# Shaping an antibody against an Spx/MgsR family regulator

The target is an Spx/MgsR family transcriptional regulator.

Target sequence: MITIFTNPISIESLKAKEWLDESDIPYVEREYFDELVTLDEIKQMMTLTELGAEDLIAPEYLSLVKGTVANETVSLSELIDFIQEEPRLLKNPIIFDDKRLMTGFNEDEIQKFIPKEILSIEELDYFTEE

Starting antibody Fv, with heavy and light chains each numbered sequentially: VH: EVQLVQSGAEVKKPGESLKISCQAFGYILSVPYMEWIRQMPGQGLEWIGLINLIFGDANYNENFKGQATLSADKSSSTAYLQWSSLKASDTAMYFCARHRIRGGEEFYTDYWGQGTMVTVSS VL: DVVMTQTPLSLPVTPGEPASISCTSGQSPLDSNGHINRHWYLQKPGQSPKLLIYKISNRFSGVPDRFSGSGSGTDFTLKISRVEAEDVGVYFCSQSTRYSSTFGQGTKLEIK

The predicted pose of the binder on its target:
């Protein structure tokens, strides 16, 4: 099941939802106003990133977060608490399932969420011939 | 060890305005929320409002909308409380305090400033 | 609008004896977990309030174990097993939401 984590409605979150709707791909929308980000959700997202929590932080706040961390030894649990205390530090949207994650909207990247049963035989032959 | 240091006591006349400050020391920006609470002499605690020190958005007690204005300077980790058109009944100790949002579900106030005494008399 | 009703408002106590303070909120707010975010503060004479108990029953750092909290959602209680002279002050119950706080009227604890 695909989850769209939105840190309120944005142009990119609307584009992502529109693309999934037009592609007839089911998803669950998670807004931090309705339900707060859980520890399990943050851990799951982090396992799908290259650099962990750093990959989830919006670029405009990354130096603030890094500056805070650099002045003290910050544990993983402290960083998670910081994210949960202020989810607006996160990229928007974050789109993930059990195997993959993307941030923001990218029309090429979002295609990785297409279920295998939708892929045509011709597309499968293309991937195997290369 | 979070430490909140407030500006000094003020003596005002009715109709004057107030601006007092609260500066956070000795912690990383792990708590972006600062709240203001006042205590009239011999009385209980009245919550005024809360401000985000990073993003500047504020939430107010409805009883104080139009009177209280919260602002913040994130470069100095300082919150400000402004109060327009003071009345004698606004004589109170004004506290700032850190509002915690822990684990997304735990909300509490843990560290308090020393208070700023504001006396409004003719 | 949440109303916190605290009883008693005045509590004279003989040193060494137990004390108990009760707090009831009126209507629970609609936010998640608002009814468990209930706290107790002590304001000693001439001082700022200090957190004693958060989330009904958790003692804050440095708080002696003679202080304990209990209760459910809208009703909760602070107990002091043996009152000491240093416990004098005003006790406030509190409820917090994600973006706000509410305080009870206060209970003045005095030594008889």
């Amino acid at each position: 099941m695909i989850t769209i984590f939105t840190n309120p409605i944005s142009i990119e979150s609307l584009k992502a939802k529109e693309w999934l709707d037009e592609s007839d791909i089911p998803y669950v929308e998670r807004e931090y106003f309705d339900e707060l980000v859980t520890l399990d959700e943050i851990k799951q997202m982090m396992t799908l990133t290259e650099l962990g929590a750093e990959d989830l932080i919006a670029p405009e706040y990354l130096s603030l977060v890094k500056g805070t961390v650099a002045n003290e030894t910050v544990s993983l649990s402290e960083l998670i608490d910081f994210i949960q205390e202020e989810p607006r530090l996160l990229k928007n949207p974050i789109i993930f399932d059990d195997k993959r994650l993307m941030t923001g909207f990218n029309e090429d990247e979002i295609q990785k969420f297409i279920p295998k049963e939708i892929l045509s035989i011709e597309e499968l032959d293309y991937f195997t011939e290369e | 060890e979070v430490q909140l240091v407030q500006s000094g006591a003020e003596v005002k006349k009715p109709g004057e305005s107030l601006k007092i400050s609260c500066q956070a020391f000795g912690y990383i920006l792990s708590v972006p929320y600062m709240e203001w609470i006042r205590q009239m002499p011999g009385q209980g605690l009245e919550w005024i409002g809360l401000i985000n020190l990073i993003f500047g958005d504020a939430n107010y007690n409805e009883n104080f909308k139009g009177q209280a204005t919260l602002s913040a300077d994130k470069s100095s980790s300082t919150a400000y409380l402004q109060w327009s058109s003071l009345k004698a009944s606004d004589t109170a100790m004004y506290f700032c305090a850190r509002h915690r949002i822990r684990g997304g579900e735990e909300f509490y106030t843990d560290y308090w400033g020393q208070g700023t005494m504001v006396t409004v008399s003719s | 609008d949440v109303v916190m009703t605290q009883t008693p408002l005045s509590l004279p106590v003989t040193p060494g004896e137990p004390a108990s303070i009760s707090c009831t909120s009126g209507q629970s707010p609609l936010d998640s977990n608002g009814h468990i975010n209930r706290h107790w503060y002590l304001q000693k004479p001439g001082q700022s309030p200090k957190l004693l108990i958060y989330k009904i029953s958790n003692r804050f750092s440095g708080v002696p174990d003679r202080f304990s909290g209990s209760g459910s959602g809208t009703d909760f209680t602070l107990k002091i097993s043996r009152v000491e002279a240093e416990d004098v002050g005003v006790y406030f119950c509190s409820q917090s939401t994600r973006y706000s706080s509410t305080f009870g009227q206060g209970t003045k604890l005095e030594i008889k």

All structures and outcomes here are computed rather than measured, so real binding may differ.

## The heavy loops and light CDR1

Problem: If you try heavy G104A/light S32V, what outcome do you anticipate?

Solution: Essentially no predicted change, so the starting antibody remains the working design. Heavy Gly104 grazes target Leu36 and Gln84, while alanine grazes only Leu36. Neither serine nor valine at light position 32 makes lasting contact, so there is probably little to gain or lose.

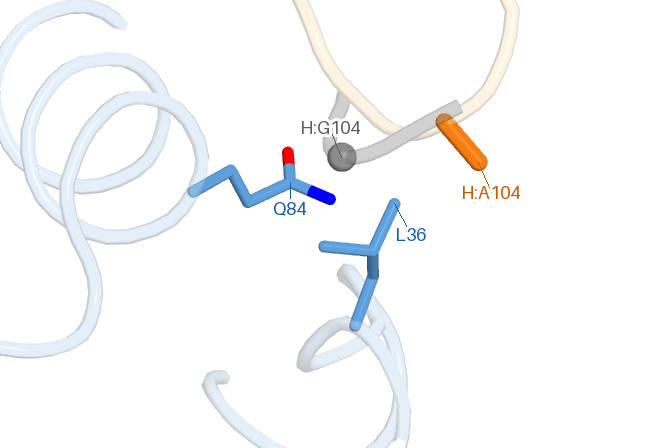
Heavy G104A near target Leu36 and Gln84, with the old side chain gray, the new one orange and target residues blue. Only one of the repeated predictions is pictured each time, with dashes for its possible hydrogen bonds; the discussion ignores those that don't recur across predictions.

Problem: Suppose we introduce heavy I28W/D57L. What happens to binding?

Solution: Predicted binding decreases sharply, and the candidate has no reliable placement on the target. Heavy Ile28 has no lasting contact to lose, but heavy Asp57 forms a salt bridge with target Arg88. Leucine cannot supply that negative charge, a plausible cause, though the bulky tryptophan may contribute.

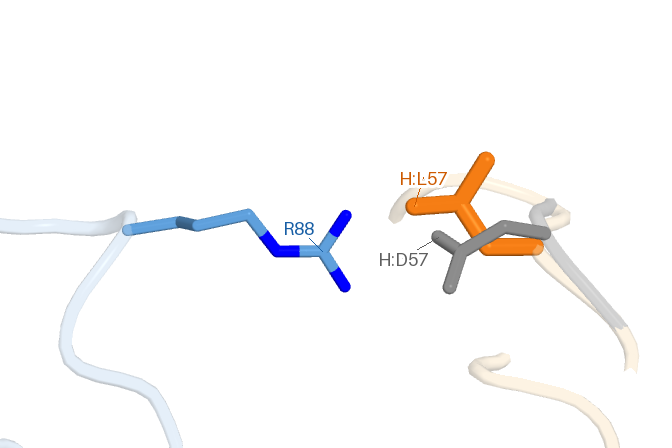
Heavy D57L, overlaid on the earlier pose, beside target Arg88.

Problem: Does heavy I54L/G103S leave binding increased, decreased or unchanged?

Solution: About unchanged, by prediction. Heavy Ile54 brushes target Leu64, and leucine adds only glancing contact with Glu86 and Leu89. Heavy Gly103's backbone hydrogen bond to target Gln84 gives way to serine's faint contact with Leu36 and Gln84, suggesting that this bond is dispensable.

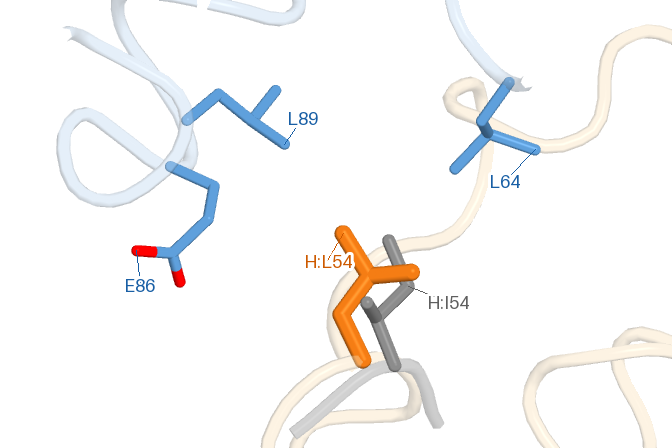
Heavy I54L with target Leu64, Glu86 and Leu89.

Problem: Does heavy D57W/F107L strengthen the antibody's hold?

Solution: No, modelled binding gets much weaker, and no dependable complex emerges. Heavy Phe107 has no regular target partner, while tryptophan at heavy 57 removes the charge that pairs with target Arg88. Suspicion of Asp57's loss grows, although neither candidate isolates it.

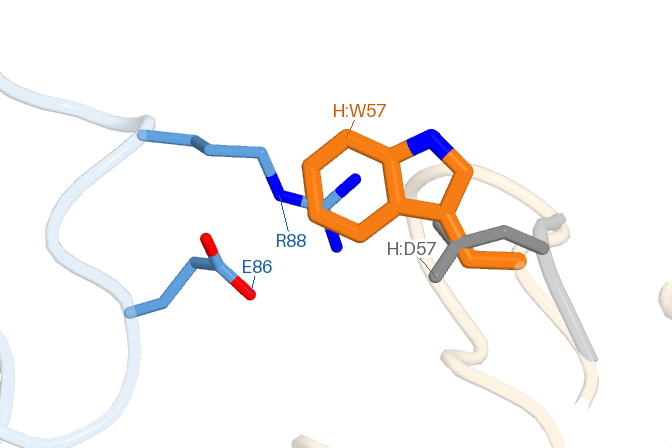
Heavy D57W, overlaid on the earlier pose, near target Glu86 and Arg88.

Problem: What would you anticipate from heavy I28A/F55L?

Solution: A large predicted decline, with the antibody's position left uncertain. Heavy Phe55 rests against target Tyr61, Glu86 and Arg88, whereas heavy Ile28 lacks a steady partner. Leucine is still hydrophobic, but probably cannot replace the broad, flat ring among those side chains.

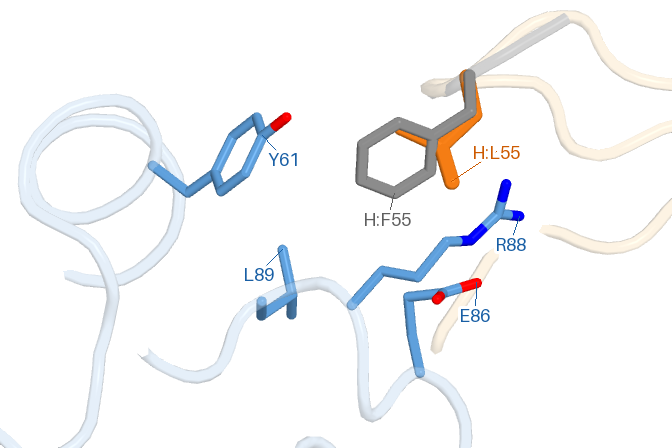
Heavy F55L, overlaid on the earlier pose, with target Tyr61, Glu86, Arg88 and Leu89.

## The target helix around Asp81 and Phe82

Problem: We introduce heavy P32L alone. What happens to binding?

Solution: Predicted binding increases, and this candidate becomes the working design. Proline contacts target Glu85; leucine keeps that contact and reaches target Phe82, likely burying more hydrophobic surface. Nearby, heavy Ile28 gains a backbone hydrogen bond to target Thr68, and heavy Tyr33 settles against Glu85.

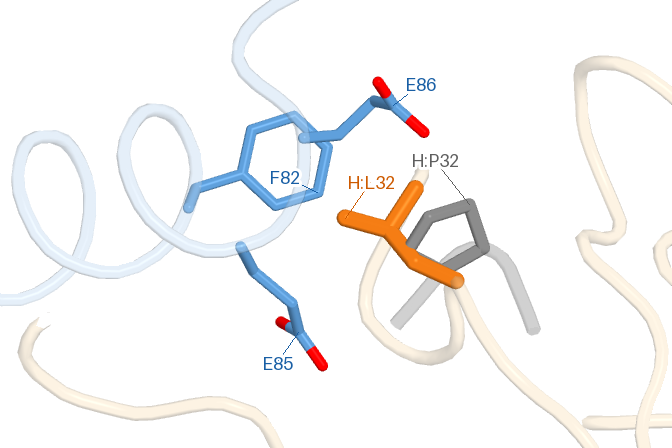
Heavy P32L with target Phe82, Glu85 and Glu86.

Problem: Is binding increased, decreased or unchanged by heavy R102K?

Solution: Roughly unchanged in the prediction, so arginine stays. Its salt bridge to target Asp81 fades to a passing contact with lysine. Keeping a positive charge nearby may be enough, or the bridge may contribute little.

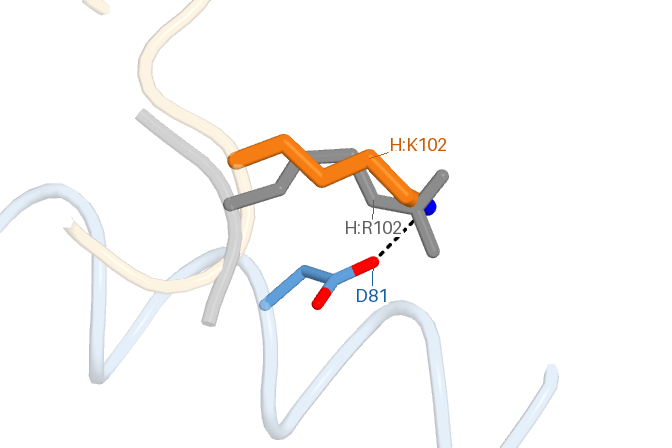
Heavy R102K beside target Asp81.

Problem: Does heavy L32R/G103L tighten the grip on the target?

Solution: No, computed binding gets far weaker, with no trustworthy pose. Heavy Leu32 lies against target Phe82 and Glu85, and arginine may bury its charge poorly there despite the acidic neighbors. Heavy Gly103 only skims target Gln84, but leucine could crowd or stiffen its loop. Either mutation might be responsible.

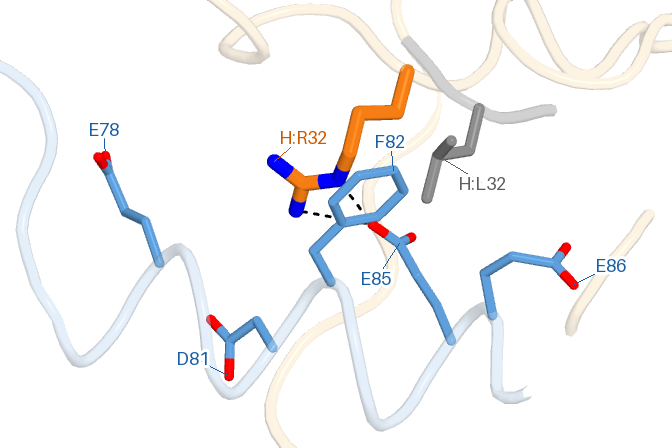
Heavy L32R with target Glu78, Asp81, Phe82, Glu85 and Glu86.

## Heavy CDR1 and the surface around target Leu64

Problem: If you try heavy L29Y/N52S, what do you expect?

Solution: A predicted improvement, and both mutations enter the working design. Heavy Leu29 contacts target Leu64 and Phe82, while tyrosine contacts Leu64 and Gly67. Heavy Asn52's hydrogen bond to target Glu86 disappears, with serine just brushing Glu86 and Arg88.

Elsewhere, heavy Tyr27 leaves target Val74, and light Arg98 gains hydrogen bonds to the backbone of target Gln84 and Glu85. A shift in the overall fit may explain the gain, which cannot be assigned to either mutation.

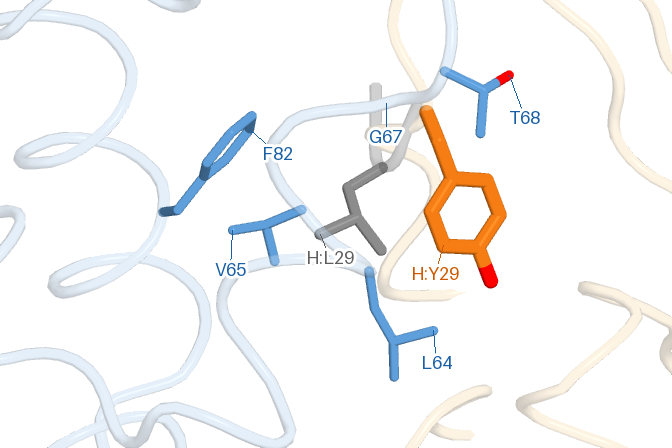
Heavy L29Y with target Leu64, Val65, Gly67, Thr68 and Phe82.

Problem: Suppose we introduce heavy Y29L/S30P. How does binding respond?

Solution: Modelled binding increases, giving a new working design. The restored heavy Leu29 trades tyrosine's contacts with target Leu64 and Gly67 for Val65, Glu78 and Phe82. Heavy Ser30 touches target Phe82, while proline also covers Leu64 and Val65.

Heavy Tyr27 now meets target Lys66, heavy Ile28 hydrogen-bonds to that lysine backbone to backbone, and heavy Leu32 reaches target Glu86. Light Arg98 loses its new hydrogen bonds. Proline may hold the loop in a shape that suits this hydrophobic patch, though it is not tested alone.

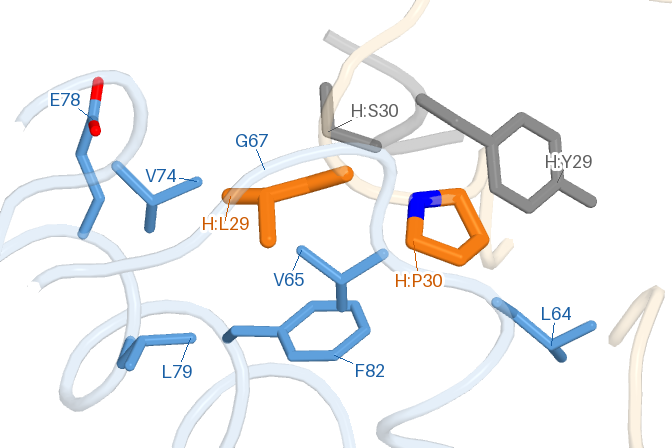
Heavy Y29L/S30P with target Leu64, Val65, Gly67, Val74, Glu78, Leu79 and Phe82.

Problem: How would you classify binding after heavy L29K/I101W: increased, decreased or unchanged?

Solution: Decreased, by prediction. Heavy Lys29 keeps target Glu78 and Phe82 and adds a salt bridge to Asp81, but loses Val65. Heavy Trp101 leans on target Gln84 and Glu85 without isoleucine's backbone hydrogen bond to Glu85. Heavy Tyr27's contact and Ile28's bond with target Lys66 go too, as does heavy Pro30's contact with target Leu64. The new charge pair apparently cannot compensate.

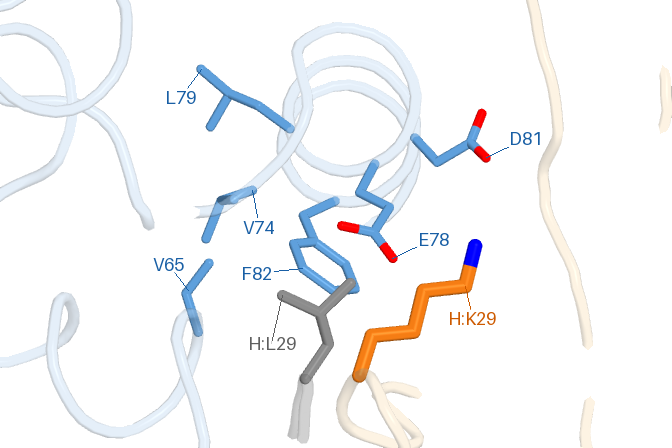
Heavy L29K with target Val65, Val74, Glu78, Leu79, Asp81 and Phe82.

Problem: Does heavy Y27L/L29F strengthen binding?

Solution: No, it is expected to weaken. Heavy Leu27 loses tyrosine's contact with target Lys66. Heavy Phe29 keeps target Glu78 and Phe82 and exchanges Val65 for Thr68, Val74 and Leu79. Meanwhile, heavy Ile28 loses its bond to Lys66, heavy Pro30 leaves Val65, and heavy Leu32 leaves target Leu89. The larger ring may find its partners at the loop's expense.

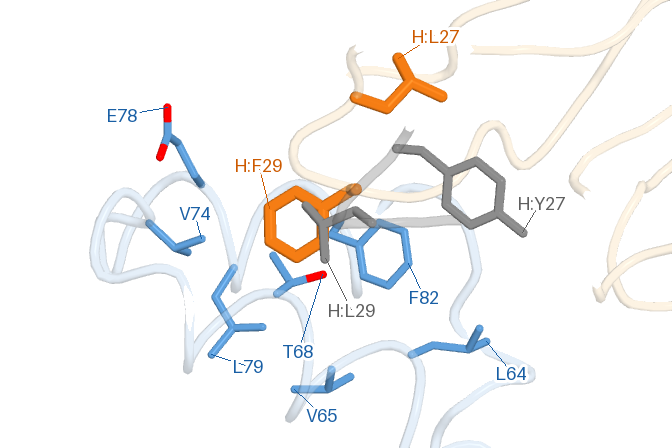
Heavy Y27L/L29F with target Leu64, Val65, Thr68, Val74, Glu78, Leu79 and Phe82.

Problem: What outcome would you anticipate for heavy P30I/I101N?

Solution: A computed decline. Heavy Ile30 keeps proline's partners, target Leu64, Val65 and Phe82. Yet heavy Tyr27's contact and Ile28's bond with target Lys66 vanish, and heavy Leu29 leaves Val65, hinting that proline contributes shape. Heavy Asn101 still touches target Glu85 but lacks isoleucine's backbone hydrogen bond, another possible cause.

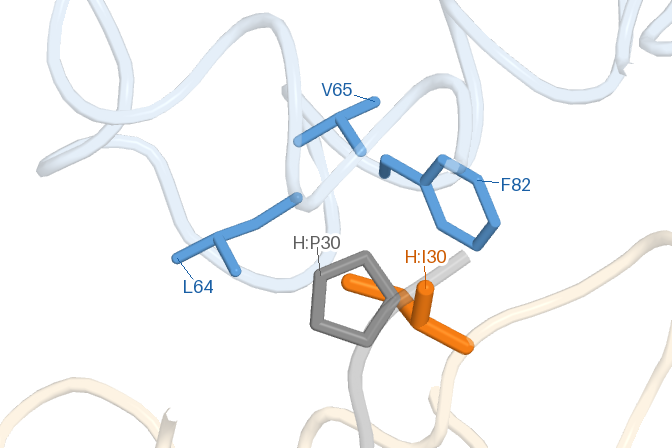
Heavy P30I with target Leu64, Val65 and Phe82.

## Around target Tyr61, Asp81 and Glu85

Problem: We introduce heavy R102K/G103T. What happens to binding?

Solution: Predicted binding stays about level, and the working design is retained. Here heavy Lys102 preserves arginine's salt bridge to target Asp81. Heavy Gly103 skims target Asp81 and Gln84, and threonine only Gln84, so little changes at the interface.

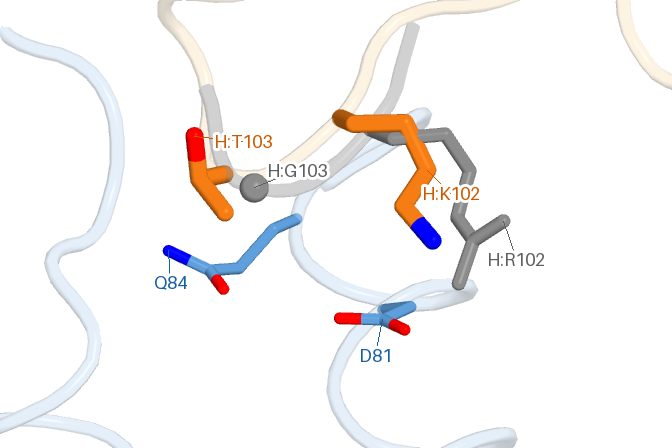
Heavy R102K/G103T beside target Asp81 and Gln84.

Problem: With heavy I54S/light R98Y, is binding increased, decreased or unchanged?

Solution: Greatly decreased in the prediction, which finds no convincing arrangement. In the working design, heavy Ile54 nestles against target Tyr61 and Leu64, and light Arg98 against target Leu36. Small, polar serine probably leaves hydrophobic surface uncovered, while tyrosine alters both shape and charge. Their effects cannot be separated.

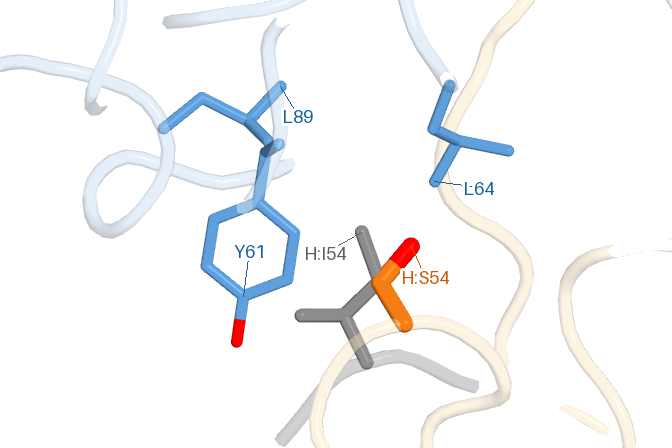
Heavy I54S with target Tyr61, Leu64 and Leu89.

Problem: Does heavy I28V/F55Y give a stronger hold?

Solution: No, predicted binding is much weaker. Heavy Tyr55 keeps target Glu86 and Arg88 and hydrogen-bonds to Arg88's backbone, but loses phenylalanine's contacts with Tyr61 and Leu89. Its hydroxyl may draw the ring out of place. Heavy Val28 gives up target Lys66 and Val74 for a backbone hydrogen bond to Thr68. Heavy Tyr27 also leaves Lys66, and heavy Leu29 leaves target Val65 and Glu78. Even conservative mutations can unsettle a fit.

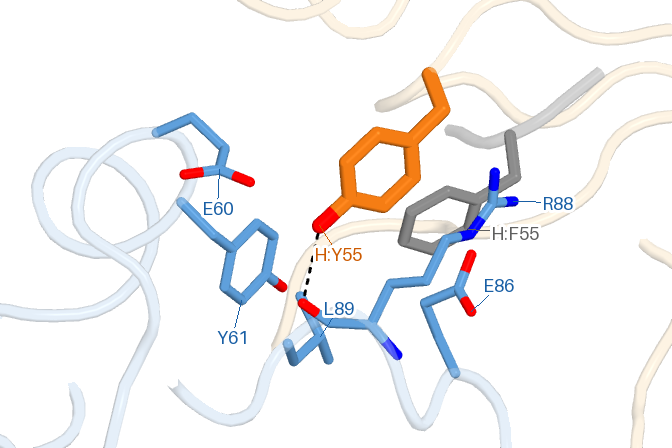
Heavy F55Y with target Glu60, Tyr61, Glu86, Arg88 and Leu89.

Problem: If you try heavy Y27N/R100D, what do you anticipate?

Solution: A steep predicted decline. Heavy Arg100's salt bridge with target Glu85 becomes a likely repulsive meeting of negative charges. Heavy Asn27 loses tyrosine's contact with target Lys66 and merely grazes Asn71. Heavy Ile28's bond to Lys66 breaks, heavy Leu29 leaves target Val65, and heavy Pro30 trades target Leu64 for Thr68. Light Arg98 regains its bonds to the backbone of target Gln84 and Glu85, apparently too little to compensate.

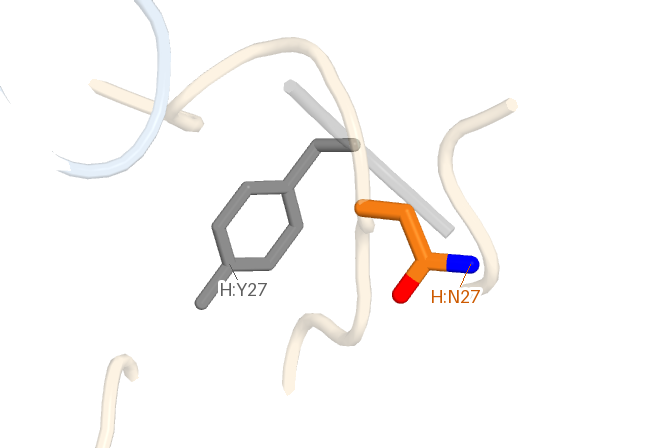
Heavy Y27N, with the earlier binder overlaid on the new pose and no target residue close enough to draw.

## The interface as a whole

The best design comes from the heavy Y29L/S30P candidate. Relative to the start it carries heavy S30P/P32L/N52S, and it is predicted to bind far better, with a confidently modelled interface.

Final sequence: VH: EVQLVQSGAEVKKPGESLKISCQAFGYILPVLYMEWIRQMPGQGLEWIGLISLIFGDANYNENFKGQATLSADKSSSTAYLQWSSLKASDTAMYFCARHRIRGGEEFYTDYWGQGTMVTVSS VL: DVVMTQTPLSLPVTPGEPASISCTSGQSPLDSNGHINRHWYLQKPGQSPKLLIYKISNRFSGVPDRFSGSGSGTDFTLKISRVEAEDVGVYFCSQSTRYSSTFGQGTKLEIK

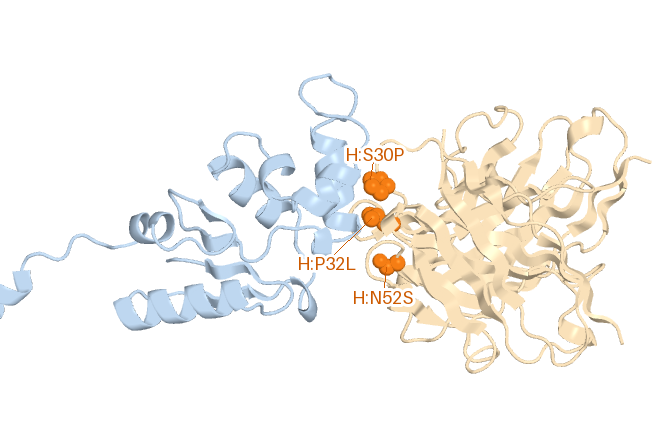
The final complex, with the target pale blue, the antibody pale orange and side chains that differ from the start as orange spheres.

The predictions favor a heavy CDR1 that covers target Leu64, Val65 and Phe82 with medium-sized nonpolar side chains: heavy Leu29, Pro30 and Leu32. Only Leu32's benefit is shown in isolation. Heavy Tyr27 and Ile28 extend this surface to target Lys66. In heavy CDR2, hydrophobic Ile54 and aromatic Phe55 appear to suit the patch around target Tyr61.

They also favor complementary polar partners: heavy Asp57 for target Arg88, heavy Arg100 and the Ile101 backbone for target Glu85, and arginine or lysine at heavy 102 for target Asp81. Heavy Tyr33, never varied, hydrogen-bonds to target Glu86, and light Arg98 rests on target Leu36. Small side chains seem tolerated at heavy 103 and 104.

The warnings come from paired mutations, so they are tentative. For predicted binding, avoid charges at heavy 29 and 32, added polarity at heavy 54 and 55, loss of the ring at heavy 55, and removing or reversing the charges at heavy 57 and 100. Prefer side chains that add contact while leaving their neighbors seated on the target.